Designing a minibinder against a transposase family protein from Oscillatoriales

The site on this Oscillatoriales transposase family protein posed a mixed chemical problem. Aromatic and aliphatic side chains lay among acidic ones, spread over strands and loops. A binder had to cover the greasy groups without stripping water from carboxylates that then had no partner.

The target sequence was: MDFHLDSLLNLPNVTVFTHRQKSDHIILQLELLNDGIFCPYCQTYSDGVNQIRPILVRDLSISGQSIYLQVPRRQFYCKTCRRYSTESLVWMDMKRNYTLRYEEYIYEQVQELTIEKVSFKESLSIAAIEIILRRVRQRKAKLGKATKLKSYIQTVVSI

The starting minibinder, 89 residues long, was: MSEEAERLRREAKELKKQLYIAFARAGMTPDEAEFLRYAVRANREGRTPEDFRRFIAVLRRMLREPRAGGRVSPEFIQRQIEAIAEILQ

Predicted structure:
């Protein structure tokens, strides 16, 4: 048993259980390394799974093929707090169907290509791309605020 | 056989839980992630003595070749090795 796909994927806390080749994309079926989560309210380890719904999440292409990750979206019940929590991951927002790095890639593409060209190339609607751009800009602004504390000059460039 | 297989499954699940908690709280290293990858795959394919021997081998490698960032104590790792060895008896 080897983990070559895990190395190519390069995401923390996952392993590729299997893959499925489709006509124009590859689905990587992921397993998470943890069976439970630390409750976000009390930090007690909770492994009481209430619901699992696999979701498809678009990631960066490999060798010209679109890659989708099949990710178990899990909801846990904390017996201590008597609350439900959906597991969060550091490399994607569970309310979205894109990895964070794919969103960054789209943002970079729009810097060099028209939005219409990116829309065609990536098979994304212009509306979807605009949402991605807003999300990436918000993340960059938050990072820029932290960096600004270490910098004496900050310039805001408007279009 | 079914009862023994069920016992081994329960013991392996508890072992993985304790190791995951320790690794996650201390900051997971590549060696610790590799161990958990073996554990996840063993869950899918069944729990055999070969799987437990593989767990021991990875844990022993972590004791021989400590890497920067590992914060789980060698004593804790040694206790897990001993617990797995006892399961194999």
């Amino acid at each position: 048993m080897d983990f070559h796909l895990d190395s190519l994927l390069n995401l923390p806390n996952v392993t590729v259980f299997t893959h499925r080749q489709k006509s124009d994309h590859i689905i990587l079926q992921l397993e998470l390394l943890n069976d439970g989560i630390f409750c976000p309210y009390c930090q007690t380890y909770s492994d009481g799974v209430n619901q699992i719904r696999p979701i498809l999440v678009r990631d960066l292409s490999i060798s010209g093929q679109s890659i989708y990750l099949q990710v178990p979206r899990r909801q846990f019940y904390c017996k201590t707090c008597r609350r439900y929590s959906t597991e969060s991951l550091v490399w994607m927002d569970m309310k979205r169907n894109y990895t964070l790095r794919y969103e960054e890639y789209i943002y970079e593409q729009v810097q060099e290509l028209t939005i219409e060209k990116v829309s065609f190339k990536e098979s994304l609607s212009i509306a979807a791309i605009e949402i991605i751009l807003r999300r990436v800009r918000q993340r960059k602004a938050k990072l820029g605020k932290a960096t600004k504390l270490k910098s004496y000059i900050q310039t805001v460039v408007s279009i | 056989m079914s009862e023994e297989a069920e016992r081994l499954r329960r013991e392996a699940k508890e072992l993985k839980k304790q190791l995951y908690i320790a690794f996650a709280r201390a900051g997971m290293t590549p060696d610790e992630a590799e161990f958990l990858r073996y554990a996840v795959r063993a869950n899918r394919e069944g729990r055999t003595p070969e799987d437990f021997r593989r767990f021991i081998a990875v844990l022993r490698r972590m004791l021989r070749e400590p890497r920067a960032g590992g914060r789980v104590s060698p004593e804790f790792i040694q206790r897990q090795i001993e617990a797995i060895a006892e399961i194999l008896q």

All structures here were predicted by computer, and all outcomes were calculated at the modelled interface rather than measured.

Two binder helices met the target. On helix 1, K16 paired with target D35, while K17, Y20, I21, A24 and R25 covered the region around target F38 and Y45. On helix 2, L36 and V40 lay against target L33, and R37, R41 and R44 reached target D6, T15 and E31, respectively. Each round mutated the best design so far, called the baseline.

Round 1 made Y20W and A22P in helix 1. Y20 had rested against target N34 and Y45, while A22 had no consistent partner. Given these mutations, the variant was expected to fall far short of the baseline in binding. No reliable placement on the target emerged. Proline lacks the backbone hydrogen that a helix needs and may have distorted this one, though the larger ring could also have contributed.

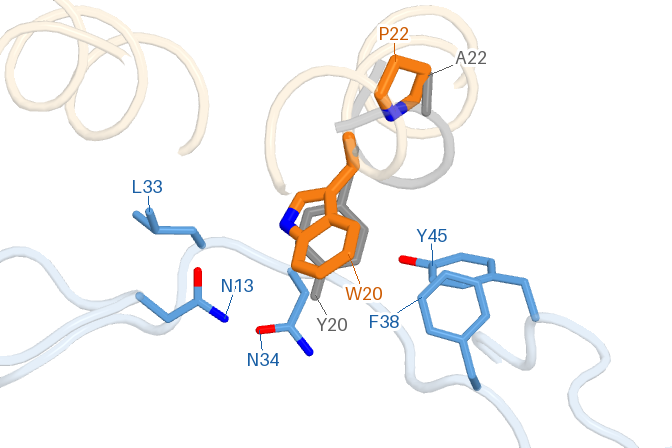
Y20W and A22P are overlaid on the earlier pose near target N13, L33, N34, F38 and Y45, with old side chains gray, new ones orange and target residues blue. Throughout, dashed lines are the polar contacts of just the one model drawn; the text counts only contacts that most of the models share.

Round 2 tried K17R and I21V. Both original residues had touched target Y45, and I21 also met target F38. Relative to the baseline, the pair was predicted to disfavor complex formation strongly, and the bound arrangement became uncertain. Both swaps looked conservative, but valine is a carbon smaller and arginine has a broader tip, so either might have spoiled the fit against the rings.

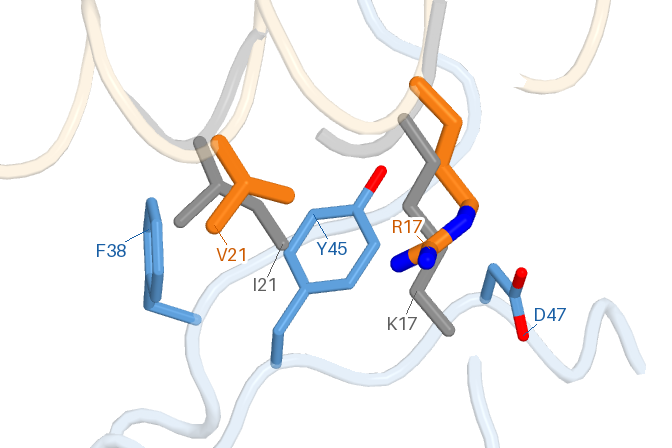
I21V and K17R are shown with target F38, Y45 and D47.

Round 3 combined K16M, I21L and V40N. K16 had formed a salt bridge with target D35 and a hydrogen bond to the target L33 backbone. I21 had met target F38 and Y45, and V40 target T15, E31 and L33. In this variant, predicted recognition was much poorer, with no dependable docking. Methionine cannot replace lysine's charge, and asparagine is a polar neighbor for a leucine, so several causes were plausible.

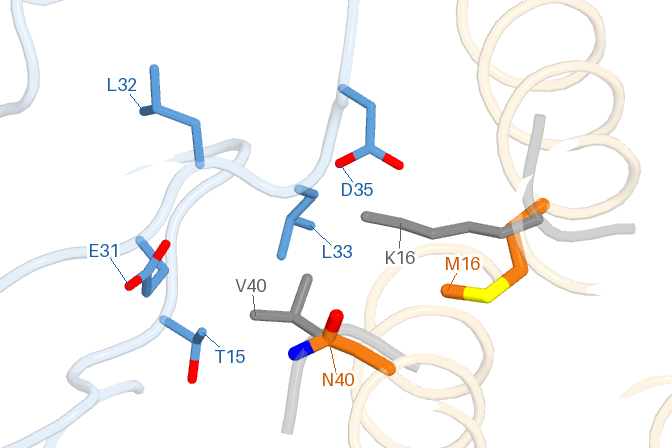
V40N and K16M are overlaid on the earlier pose near target T15, E31, L32, L33 and D35.

Round 4 made L36V and E45I in helix 2. L36 had leaned on target L33, while E45 had no regular contact. With these mutations, the modelled hold loosened sharply, and the binder's position was unresolved. Both new residues branch close to the backbone, which may have weakened the helix, and valine also has less reach.

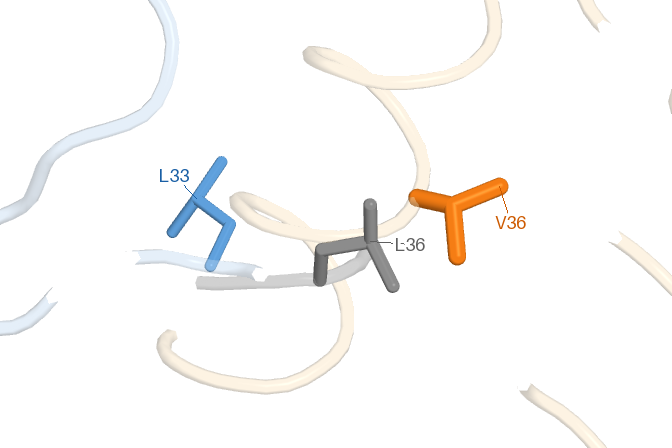
L36V is overlaid on the earlier pose beside target L33.

Round 5 introduced D31N in helix 2 and R47E in a loop, where neither original residue had steadily touched the target. The variant was expected to surpass the baseline in binding by a wide margin, and both mutations were kept. The new residues had no steady partners either. Elsewhere, binder Y38 met target M1 and R44 hydrogen-bonded to the target V16 backbone, while K16 and L36 lost their contacts with target L33. This exchange did not clearly explain the gain.

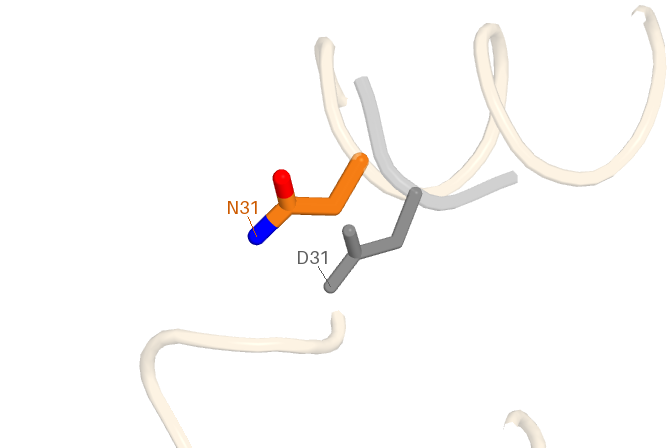
D31N is shown with no target residue close enough to draw.

Round 6 paired Y20W with I21L, replacing neighbors that together had covered target N34, F38 and Y45. Relative to the new baseline, the pair seemed in the prediction to disfavor complex formation greatly. No trustworthy complex appeared, even without the proline of round 1. This suggested that the patch needed particular shapes as well as hydrophobicity.

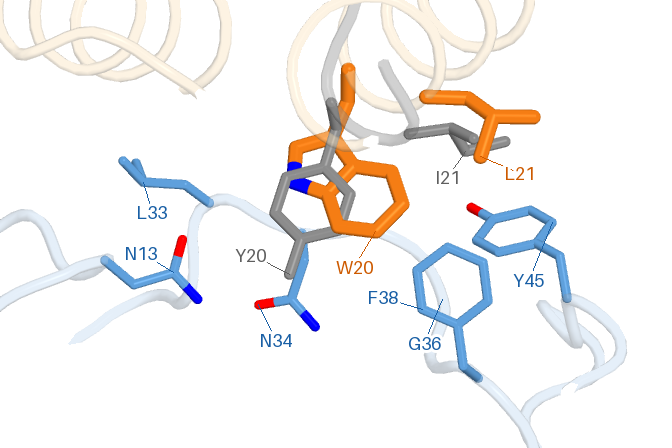
Y20W and I21L are shown with target N13, L33, N34, G36, F38 and Y45.

Round 7 tried I21W and Y38I. Binder I21 had sat against target F38 and Y45, and binder Y38 against target M1. Computed recognition was far poorer, and the binder could not be placed with confidence. Tryptophan may have crowded the target rings, or isoleucine may have failed to reach the methionine.

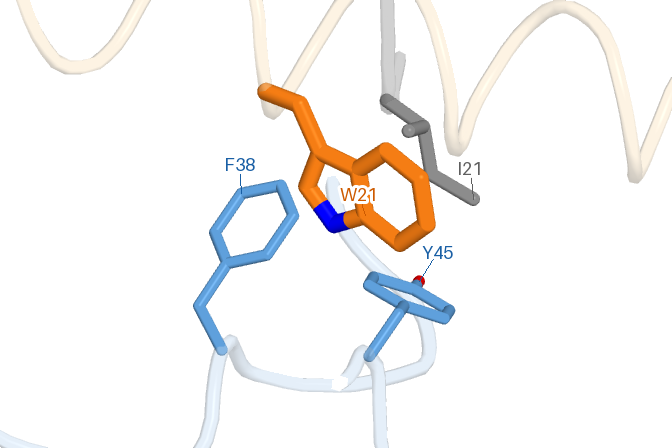
I21W is overlaid on the earlier pose beside target F38 and Y45.

Round 8 made I21T, V40A and R44Y. I21 had touched the same rings, and V40 the area around target L33. R44 had lain against target F17, paired with target E31 and bonded to the target V16 backbone. The predicted hold loosened greatly, leaving no credible binding geometry. Reduced nonpolar surface and the loss of a salt bridge were both likely costs.

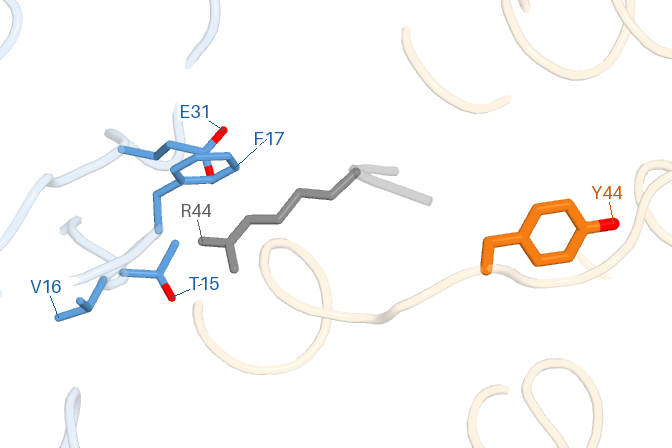
R44Y is overlaid on the earlier pose near target T15, V16, F17 and E31.

Round 9 placed M1D and R67E in binder loops, at positions without lasting target contacts. Given these mutations, binding was expected to fall well below the baseline. Neither new residue engaged the target. L36 regained target L33, and R37 added target F3 and a salt bridge to target D6, while R44 lost its backbone bond. The contacts did not account for the drop, though added negative charge might have repelled the acidic site.

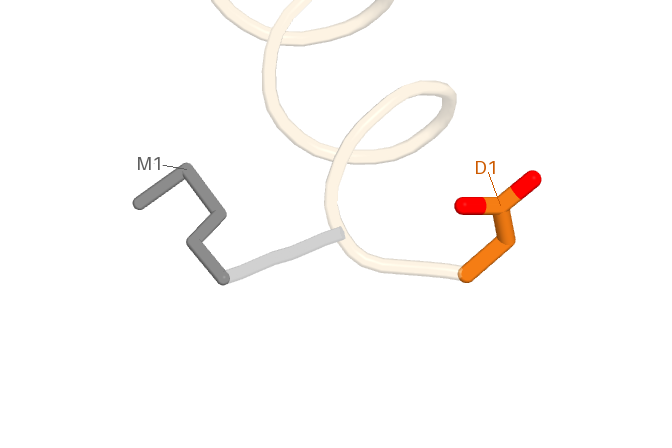
M1D is shown with the old binder overlaid on the new pose and no target residue close enough to draw.

Round 10 combined R37N and V40M. R37 had touched target D6, T15 and L33 and hydrogen-bonded to the backbone of target L11 and V14, with V40 beside it on target L33. The mutations were predicted to disfavor complex formation heavily, and no convincing orientation was found. Asparagine was probably too short to span arginine's partners, and methionine may have overfilled the valine's space.

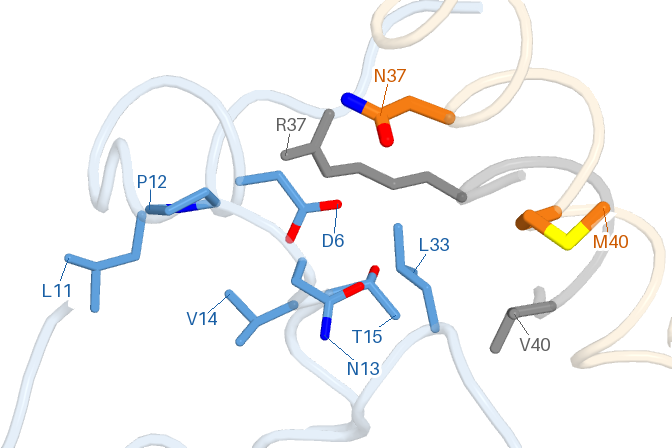
R37N and V40M are overlaid on the earlier pose near target D6, L11, V14, T15 and L33.

Round 11 tried E34R in helix 2 and G69R in a loop. E34 had only grazed target M1 and F3, and G69 had no stable contact. Modelled recognition was much poorer, with the docking left in doubt. A long arginine may have fitted badly at the interface edge, or the loop may have needed glycine's flexibility.

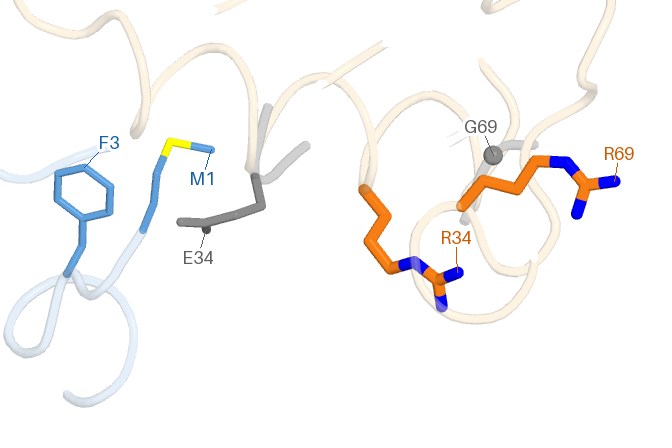
E34R and G69R are overlaid on the earlier pose with target M1 and F3.

Round 12 made E34Q and E82R. E34 had brushed target M1 and F3, while E82, in helix 4, had no regular partner. With these mutations, the predicted hold tightened, and the variant became the baseline. Q34 only skimmed target F3, and R82 stayed unengaged. Binder K13 met target D35 and K16 recovered its bond to target L33, but R44 lost its bond to target V16, and E14 came near the like-charged target D47. Removing acidic groups may have suited this acidic surface.

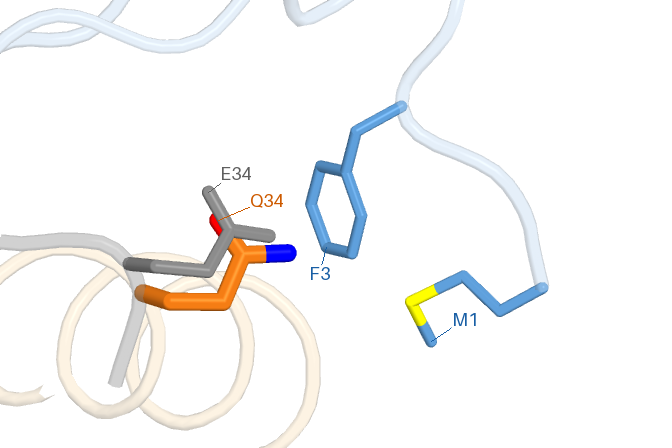
E34Q is shown with target M1 and F3.

Round 13 introduced R25F and R37E. R25 had lain on target F38. R37 had touched target F3, T15 and L33, paired with target D6 and bonded to the target V14 backbone. The variant was expected to bind far less well than the baseline, and it had no well-defined bound position. A glutamate facing target D6 was a likely source of repulsion, although R25F could not be cleared.

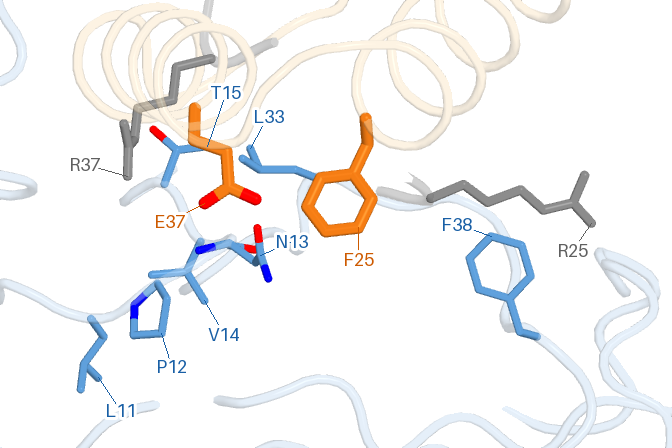
R37E and R25F are overlaid on the earlier pose near target L11, V14, T15, L33 and F38.

Round 14 combined P30D and N43L in helix 2 with R79A in helix 4. None of the old residues had consistently met the target. Relative to the baseline, the set was predicted to favor complex formation, and it was carried forward. The new residues made no steady contacts to explain this. Aspartate suits the start of a helix and leucine is a better helix former than asparagine, so a steadier fold was one possibility.

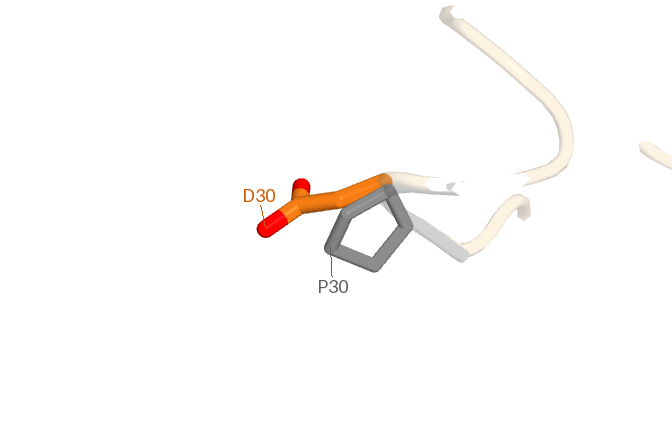
P30D is shown with no target residue near enough to draw.

Round 15 made A24R and R25W, replacing two residues that had rested on target F38. Predicted recognition was far poorer, and the modelled complex was unreliable. Two bulkier side chains may have left too little room for that ring.

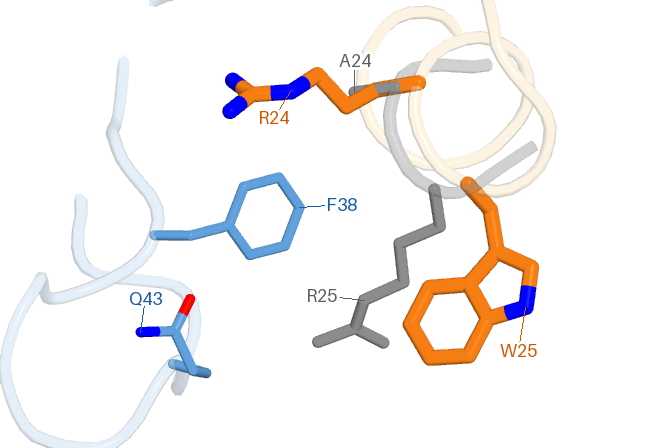
A24R and R25W are shown with target F38 and Q43.

The best design came from round 14. It carried P30D, D31N, E34Q, N43L, R47E, R79A and E82R, and was predicted to bind far better than the start.

Its sequence was: MSEEAERLRREAKELKKQLYIAFARAGMTDNEAQFLRYAVRALREGETPEDFRRFIAVLRRMLREPRAGGRVSPEFIQAQIRAIAEILQ

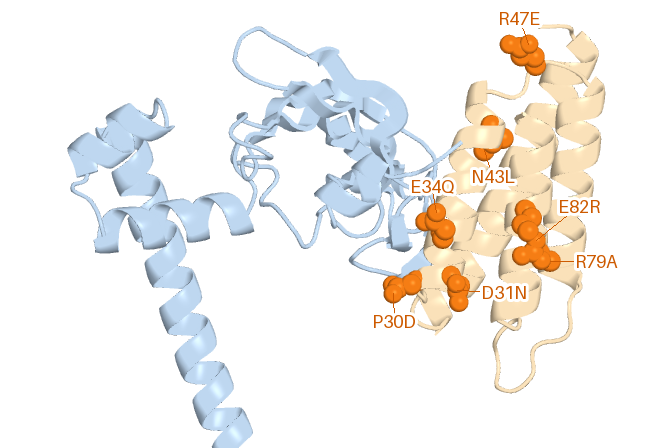
The final complex is shown with the target pale blue, the binder pale orange and side chains that differ from the start as orange spheres.

The predictions favored keeping the central interface and changing positions outside it or at its edge. On helix 1, that meant lysines at 16 and 17 for target D35 and D47, with tyrosine at 20, isoleucine at 21, a small residue at 24 and arginine at 25 across target Y45 and F38. On helix 2, it meant aliphatic L36 and V40 on target L33, and Y38 and R41 over target M1 and F3. Long, positive arginines at 37 and 44 could both cover nonpolar groups and pair with target D6 and E31.

The predictions disfavored variants that reshaped positions 20, 21 or 40, added bulk by target F38, removed interface salt bridges or put proline inside helix 1. Net charge was no simple guide, since the gains shifted it in both directions. Because mutations always came in groups, these preferences were inferences, and no single change could be given the credit or blame.